Biochemist: The starting design is an antibody Fv against an acyl carrier protein from Alphaproteobacteria.

Target: MTMEPSVIRQGLETIGMGPVRLNCALEGAELFGSAGLLNSLELVQFITALCELTRIDVEDFIHGGPEGLQGIFANVTALGSFLGTRLSMAMEA

Starting design: VH: EVQLVESGGGLVQPGGSLRLSCAASGFLISNNAIHWVRQAPGKGLEWVASINARNGKTYYADSVKGRFTISADTSKNTAYLQMNSLRAEDTAVYYCARKSIINGSVVFDYWGQGTLVTVSS VL: DIQMTQSPSSLSASVGDRVTITCRASQSISNDLAWYQQKPGKAPKLLIYSASSLQSGVPSRFSGSRSGTDFTLTISSLQPEDFATYYCQQLDSLPLTFGQGTKVEIK

Predicted structure:
Amino acid sequence: MTMEPSVIRQGLETIGMGPVRLNCALEGAELFGSAGLLNSLELVQFITALCELTRIDVEDFIHGGPEGLQGIFANVTALGSFLGTRLSMAMEA
Amino acid sequence: EVQLVESGGGLVQPGGSLRLSCAASGFLISNNAIHWVRQAPGKGLEWVASINARNGKTYYADSVKGRFTISADTSKNTAYLQMNSLRAEDTAVYYCARKSIINGSVVFDYWGQGTLVTVSS
Amino acid sequence: DIQMTQSPSSLSASVGDRVTITCRASQSISNDLAWYQQKPGKAPKLLIYSASSLQSGVPSRFSGSRSGTDFTLTISSLQPEDFATYYCQQLDSLPLTFGQGTKVEIK
Repeated sequence: MTMEPSVIRQGLETIGMGPVRLNCALEGAELFGSAGLLNSLELVQFITALCELTRIDVEDFIHGGPEGLQGIFANVTALGSFLGTRLSMAMEA
Repeated sequence: EVQLVESGGGLVQPGGSLRLSCAASGFLISNNAIHWVRQAPGKGLEWVASINARNGKTYYADSVKGRFTISADTSKNTAYLQMNSLRAEDTAVYYCARKSIINGSVVFDYWGQGTLVTVSS
Repeated sequence: DIQMTQSPSSLSASVGDRVTITCRASQSISNDLAWYQQKPGKAPKLLIYSASSLQSGVPSRFSGSRSGTDFTLTISSLQPEDFATYYCQQLDSLPLTFGQGTKVEIK
């Protein structure tokens, strides 16, 4: 099991997401967007939790390249890819 | 128009089997989980099972686990409930319902009209 | 399993009355609570989701509220079409569970 799914689960649990909503997210539901599980406040809380869990700077999420926040948080697969890239880069240091 | 239509209910003897269908229109079941909820005559609502048709993940109430199997055929936009080893307490109207996410909340926003299953000798 | 205790089990009321139905969860379910209306021979109809949000097409006389694990459905001025059975449902955790229902009858 890779670190990204465990970290995503922990982050969602930290912001108080219950098991049913959490399972929706882990099954691929949109995280942030017009039909997303997270509203803007919950997204900020989630980013804060992820920063604490991963040591990724909040600026990397806010300035996450051409994809923006909706791209990074499209679903757990997209978020996992973003996290995996950043964690791999951190380990190279 | 979103619509769910249950079929396959009927009279069966204890120990028998029956397969229910939930035909969906107006949306793709691969985008929503489908749940079965039953209601015994004159009684309340009881959640039975669910399936995420995209990944095939299933969940069951303890009262039916091992006897009922939920499945989906996305090419027919239809979910199924295979009911084996039926008991008198399985007598109920069986509804299928669509799970949706509205403003971040899980809801059952559309229900079928139900199909009656009677288990009696 | 999360038990949903709904009260009263039945009530009698007249058109124009204010009706209050309560539901208590056996543990925290956050705002993951829905209210349904069911008429005889019909499927349940969603009224309120997320404890207090009104479903599209539902009259504004219906409202929901939460205080901790206590949830309330209020009908501010009962209409003839509101005589039905009402159910709460928690959607926080599997198994999904319903209150036992409240039958609202004409007085």

How does it sit?

Structural biologist: All structures and outcomes here are computed predictions, so real binding may differ. Numbering is sequential along each chain; HC and LC mark the antibody's heavy and light chains, and unprefixed residues are the target's.

In CDR-H3, HC I101 rests against C24 and L37, HC V106 meets V20, and the HC G104 backbone hydrogen-bonds to R21. HC N52 hydrogen-bonds to E27, while LC D92 shares a backbone hydrogen bond with V20.

Biochemist: With N to K at HC position 55 and D to Y at LC position 32, does the mutant bind less or more avidly?

Structural biologist: Far less avidly, by prediction. Originally, HC N55 grazes E27 and LC D32 grazes R21. The mutant cannot be placed reliably, so its contacts offer no explanation. The starting design remains the parent sequence.

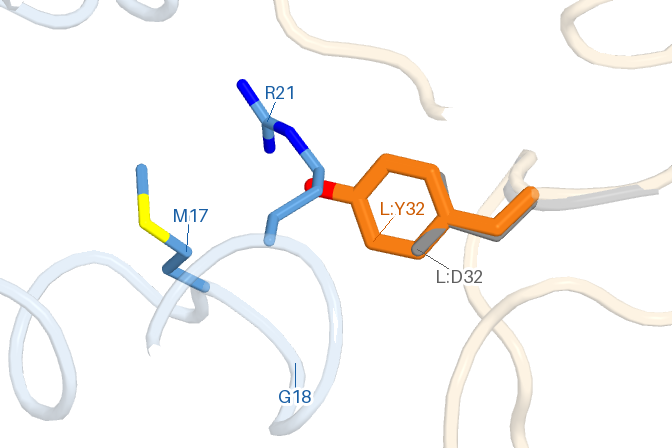
D to Y at LC position 32, overlaid on the parent's pose, with the old side chain gray, the new orange, and target M17, G18 and R21 blue. Only one of the repeated predictions is pictured each time, with dashes for its possible hydrogen bonds; only those that persist from model to model count as bonds in the text.

Biochemist: Would D to H at LC position 92 outcompete the parent sequence?

Structural biologist: Yes, it is predicted to. LC H92 keeps the backbone bond to V20 and adds packing against G18 and P19, while LC S93 also settles against P19. A ring may suit this uncharged patch better than a carboxylate. This mutant becomes the parent sequence.

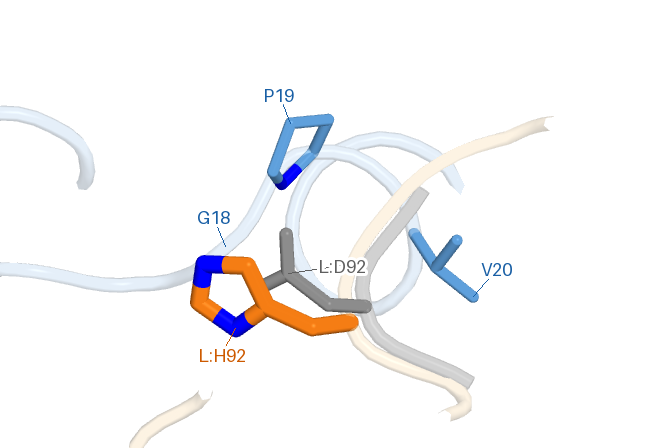
D to H at LC position 92, beside target G18, P19 and V20.

Biochemist: Predict the consequence of N to R at HC position 103.

Structural biologist: Weaker engagement is expected, so asparagine stays. Both residues merely brush G36, leaving the decline unexplained.

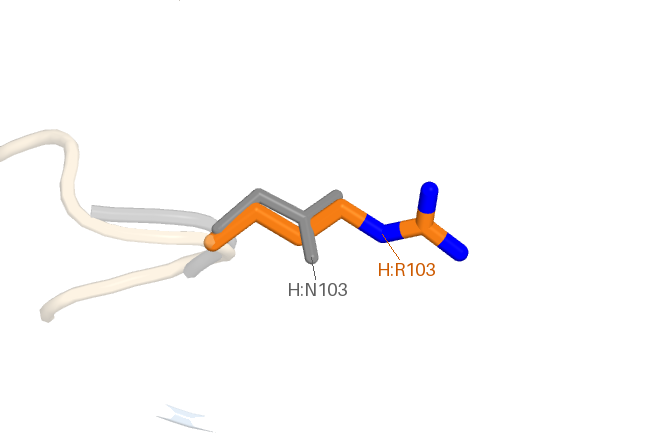
N to R at HC position 103, with no target residue close enough to draw.

Biochemist: Is R to A at HC position 54 an upgrade?

Structural biologist: No, it's a predicted sideways move. Neither residue holds a lasting contact with the target, which suggests the long side chain contributes little. The parent sequence stands.

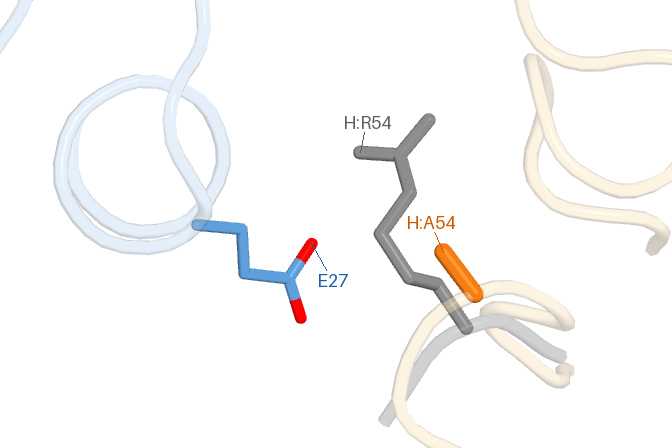
R to A at HC position 54, with target E27.

Biochemist: Does G to M at HC position 104, with S to L at LC position 93, make binding less or more avid?

Structural biologist: Much less avid in the model, and neither is kept. In the parent sequence, HC G104 bonds to R21 and LC S93 lies against P19. No trustworthy pose emerges for the mutant, and I cannot separate the two mutations.

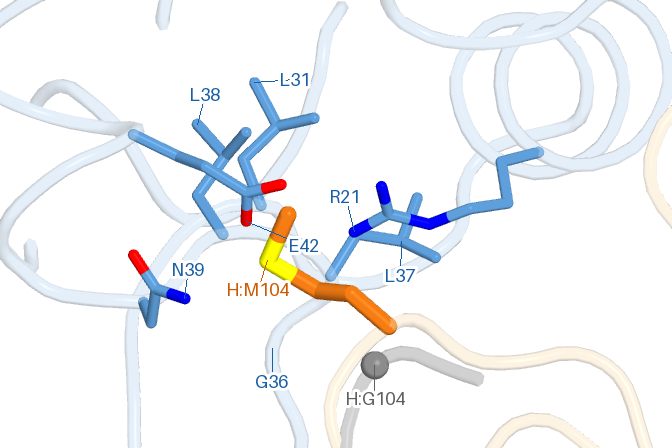
G to M at HC position 104, overlaid on the parent's pose near target R21, G36 and L37.

Biochemist: Would K to R at HC position 57, plus Y to H at HC position 59, outcompete the parent sequence?

Structural biologist: Plausibly not; they are modelled as evenly matched. HC R57 turns a glancing contact with E27 into a salt bridge, but HC H59 loses tyrosine's faint touch on N23 and E27, and LC L94 comes off V20. Gains and losses may cancel, and neither mutation carries forward.

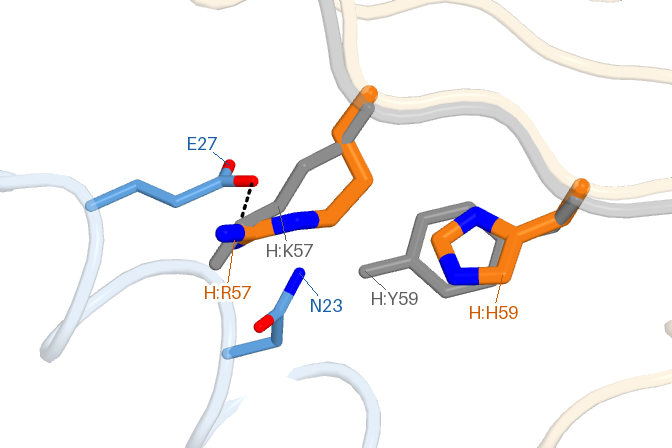
K to R at HC position 57 and Y to H at HC position 59, with target N23 and E27.

Biochemist: What do you predict for K to F at HC position 99 with S to G at HC position 105?

Structural biologist: Stronger engagement is expected, and both join the parent sequence. Where lysine only skims C24, HC F99 nestles against V20 and C24, although HC V106 leaves V20. Neither residue at HC position 105 makes a steady contact. Phenylalanine plausibly suits this hydrophobic helix face, but glycine could also help by letting the loop adjust.

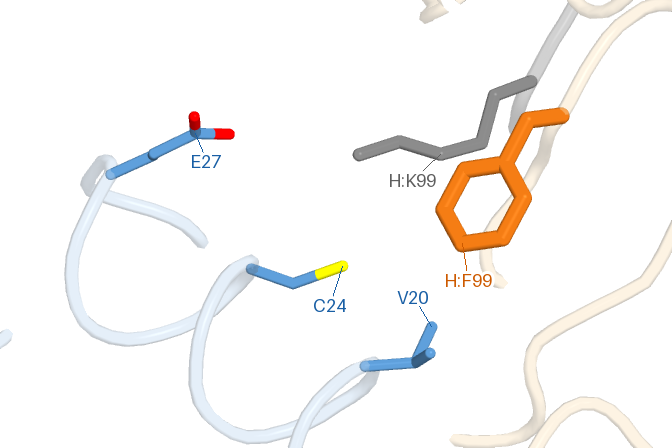
K to F at HC position 99, with target V20, C24 and E27.

Biochemist: Is G to W at HC position 104, with V to Q at HC position 106, an upgrade?

Structural biologist: No, it's a large predicted downgrade, so the parent sequence stays. There, HC G104 now bonds through its backbone to both R21 and G36, and HC V106 leans on R21. Tryptophan may crowd this close approach, but the mutant's placement is too uncertain to tell.

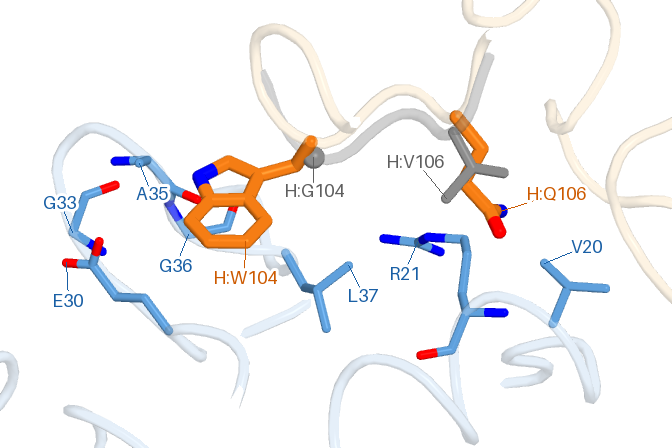
G to W at HC position 104 and V to Q at HC position 106, overlaid on the parent's pose near target V20, R21 and G36.

Biochemist: With G to V at HC position 104 alone, is binding less or more avid?

Structural biologist: Far less avid, as computed, so glycine stays. HC V104 keeps the R21 bond and gains packing against L37, L38 and N39, yet loses the backbone bond to G36. I infer that glycine permits a backbone fit worth more than the added packing.

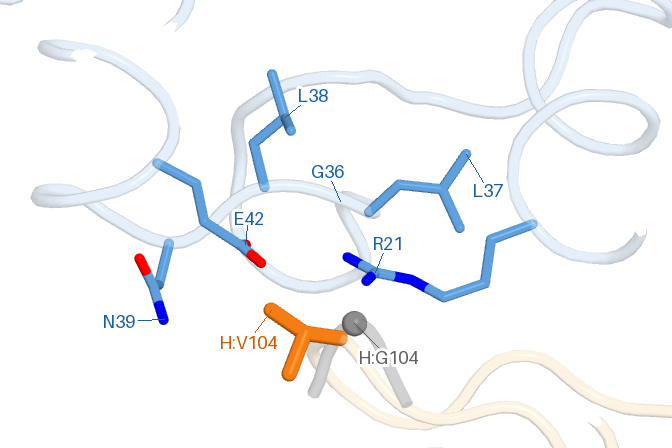
G to V at HC position 104, among target R21 and G36 through N39.

Biochemist: Would F to W at HC position 99 outcompete the parent sequence?

Structural biologist: No, it is predicted to lose heavily. Both rings contact V20 and C24, but HC I101 now loses C24. HC K57 gains packing against E27, and HC Y59 hydrogen-bonds to N23 and E27, without rescuing it. The larger ring may displace its neighbour; phenylalanine stays.

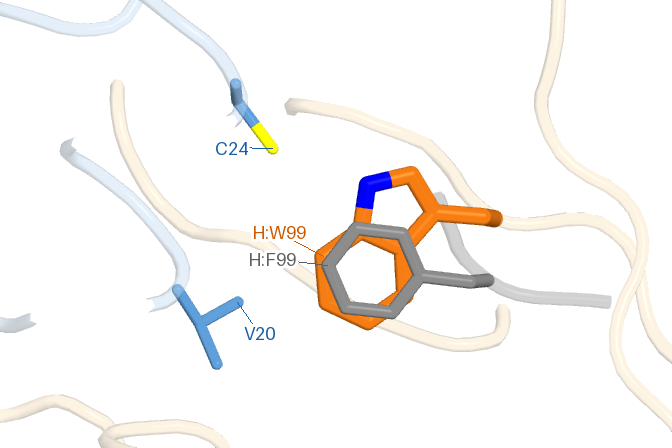
F to W at HC position 99, beside target V20 and C24.

Biochemist: Predict the effect of G to R at HC position 104 with S to R at LC position 93.

Structural biologist: Much weaker engagement is expected, and neither is kept. HC R104 retains the G36 bond and reaches L37, L38 and N39, but loses the R21 bond. LC R93 meets P19 as serine does, and LC D32 gains packing against R21. Losing glycine may be responsible, though this pair cannot establish that.

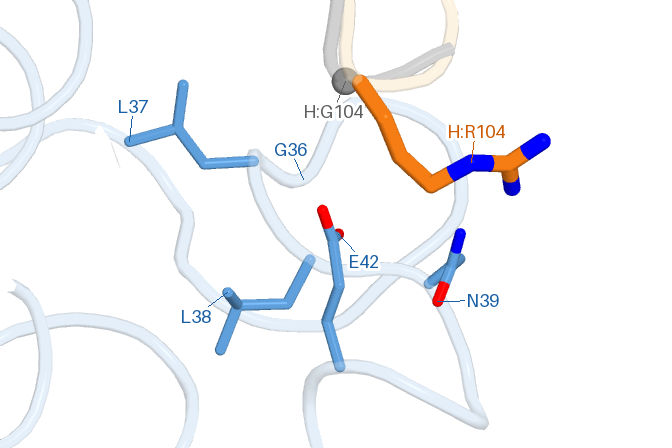
G to R at HC position 104, near target G36 through N39.

Biochemist: Is D to T at LC position 32 an upgrade?

Structural biologist: No, it's a modelled downgrade, so aspartate stays. LC D32 lightly touches G18 and R21, whereas threonine has no consistent contact. Attraction between the carboxylate and R21 may matter even at the interface's edge.

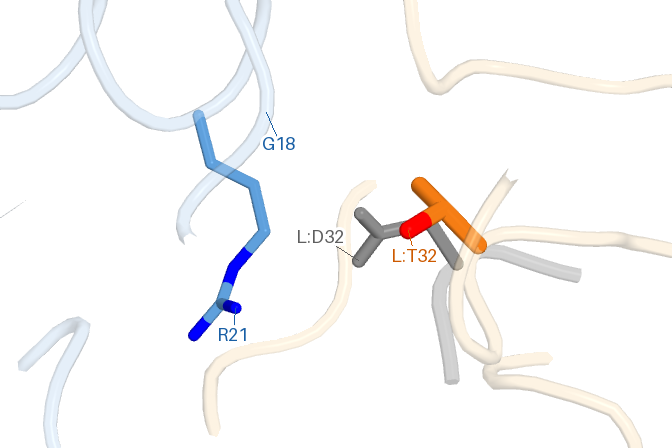
D to T at LC position 32, with target G18 and R21.

Biochemist: On the current parent sequence, does N to R at HC position 103 bind less or more avidly?

Structural biologist: More avidly, by prediction, and it carries forward. Asparagine only brushes G36, but HC R103 lies against F32 and N39 and forms a backbone hydrogen bond with S34. The same mutation is unfavorable without HC F99 and HC G105, so that pair may position CDR-H3 to reach this target loop.

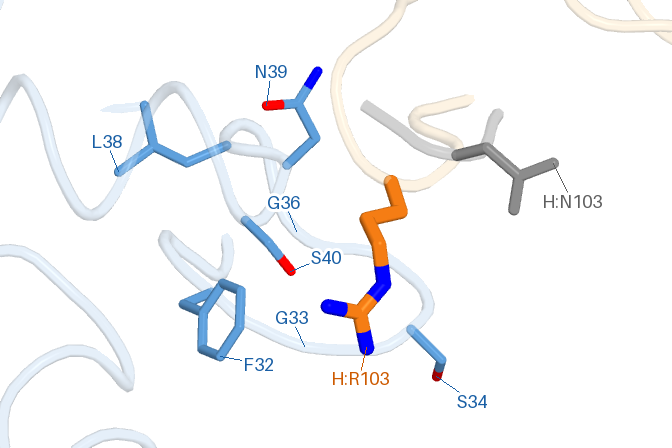
N to R at HC position 103, with target F32, S34 and N39.

Biochemist: Would K to R at HC position 57, plus R to M at HC position 103, outcompete the parent sequence?

Structural biologist: Plausibly not; their predicted binding is similar, and the parent sequence stands. HC R57 replaces faint contacts with an E27 salt bridge. HC M103 keeps N39 and the S34 bond, exchanging F32 for packing against G33 and S34. Positive charge may be dispensable there, unless the new salt bridge masks a loss.

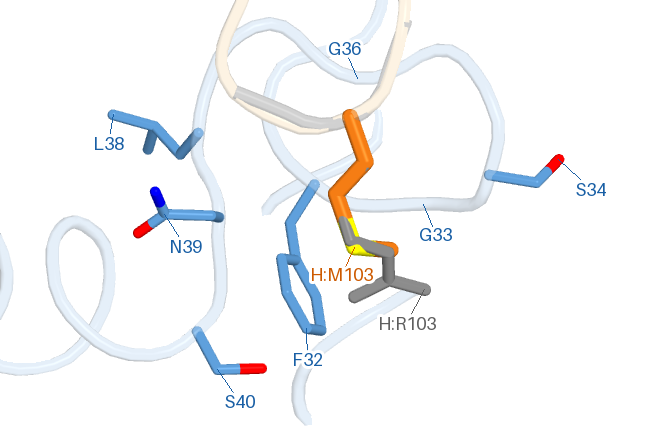
R to M at HC position 103, with target G33, S34 and N39.

Biochemist: What follows from N to S at HC position 31?

Structural biologist: No change in engagement is expected. Neither side chain at this CDR-H1 position contacts the target steadily, and asparagine stays.

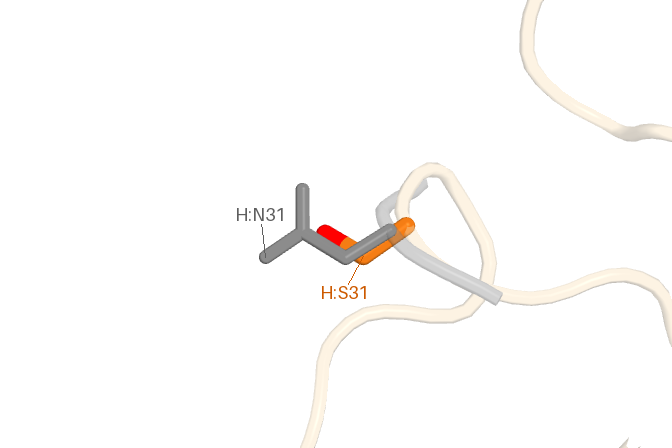
N to S at HC position 31, with no target residue near enough to show.

Biochemist: Is G to K at HC position 104, with L to Y at LC position 94, an upgrade?

Structural biologist: No, it's a steep computed downgrade, and neither is kept. HC K104 contacts N39 but loses the bonds to R21 and G36, and HC R103 loses its S34 bond. LC Y94 covers V20 as leucine does, and HC Y59 gains a hydrogen bond to N23. A disturbed CDR-H3 backbone seems likely, though LC Y94 may contribute.

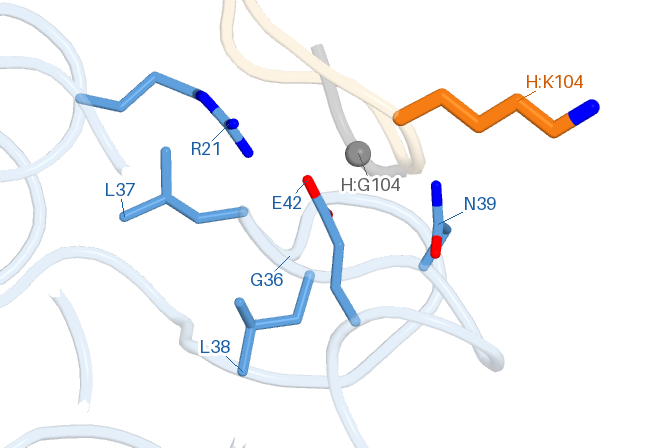
G to K at HC position 104, near target R21, G36 and N39.

Biochemist: With F to R at HC position 99 and R to I at HC position 103, is binding less or more avid?

Structural biologist: Far less avid in the prediction, leaving the parent sequence unchanged. HC R99 loses V20 and scarcely reaches C24. HC I103 rests against S34 and N39 without the F32 contact or backbone bond. HC V106 also leaves R21, though HC R54 gains a bond to the E27 backbone. Charge probably suits the hydrophobic patch poorly, but either mutation could be costly.

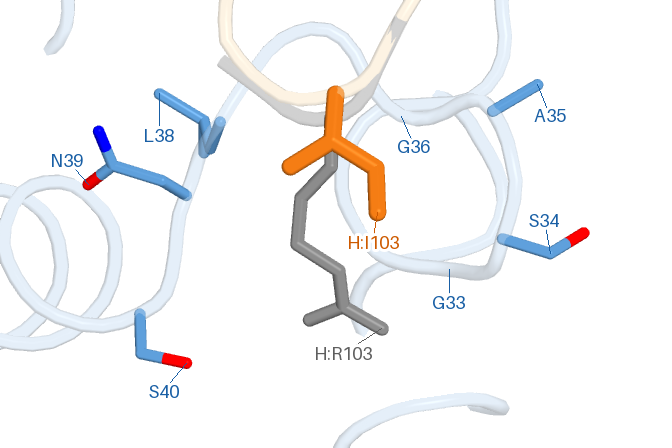
R to I at HC position 103, with target S34, G36 and N39.

Biochemist: Would N to Y at HC position 52, with R to Q at HC position 103, outcompete the parent sequence?

Structural biologist: No, it is expected to lose. HC Y52 trades the E27 hydrogen bond for fleeting contacts with N23, C24 and E27. HC Q103 only skims the target loop, without arginine's packing or S34 bond. Either loss could explain the decline, and neither mutation is kept.

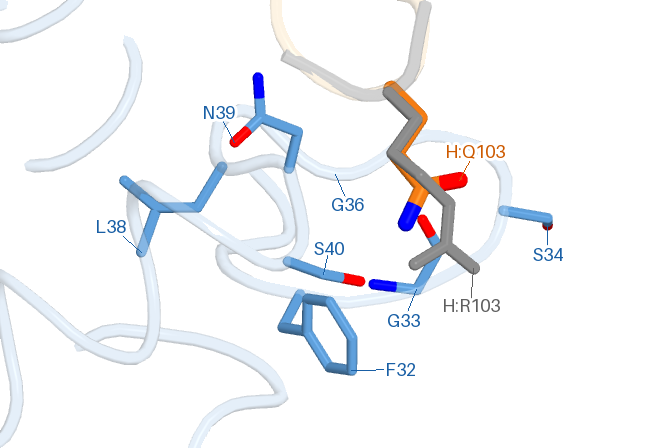
R to Q at HC position 103, with target F32, S34 and N39.

Biochemist: Which design is best overall?

Structural biologist: It combines D to H at LC position 92 with three HC mutations: K to F at position 99, N to R at position 103 and S to G at position 105. Its predicted binding is far better than the starting design's, with a confidently modelled interface.

Final design: VH: EVQLVESGGGLVQPGGSLRLSCAASGFLISNNAIHWVRQAPGKGLEWVASINARNGKTYYADSVKGRFTISADTSKNTAYLQMNSLRAEDTAVYYCARFSIIRGGVVFDYWGQGTLVTVSS VL: DIQMTQSPSSLSASVGDRVTITCRASQSISNDLAWYQQKPGKAPKLLIYSASSLQSGVPSRFSGSRSGTDFTLTISSLQPEDFATYYCQQLHSLPLTFGQGTKVEIK

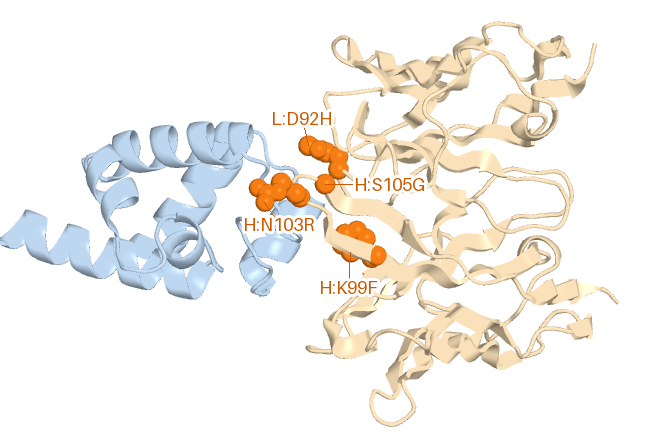
The whole final complex, with the target pale blue, the binder pale orange and side chains that differ from the start as orange spheres.

Biochemist: What does this target want from a binder?

Structural biologist: The predictions favor a CDR-H3 that spans the target's helix and nearby loop. Hydrophobic HC F99 covers V20 and C24, HC I101 meets C24, G36 and L37, and HC V106 rests against R21. Glycine at HC position 104 allows backbone bonds to R21 and G36. With HC F99 and HC G105 present, HC position 103 suits arginine, or perhaps methionine, lying along the loop with its backbone bonded to S34.

Around that core, they favor small polar HC N52 and HC N55 hydrogen-bonding to E27, acidic LC D32 forming a salt bridge with R21, and LC H92, LC S93 and LC L94 fitting against G18, P19 and V20. They argue against tryptophan, and probably charge, at HC position 99, against removing the acid at LC position 32, and most consistently against adding a side chain at HC position 104.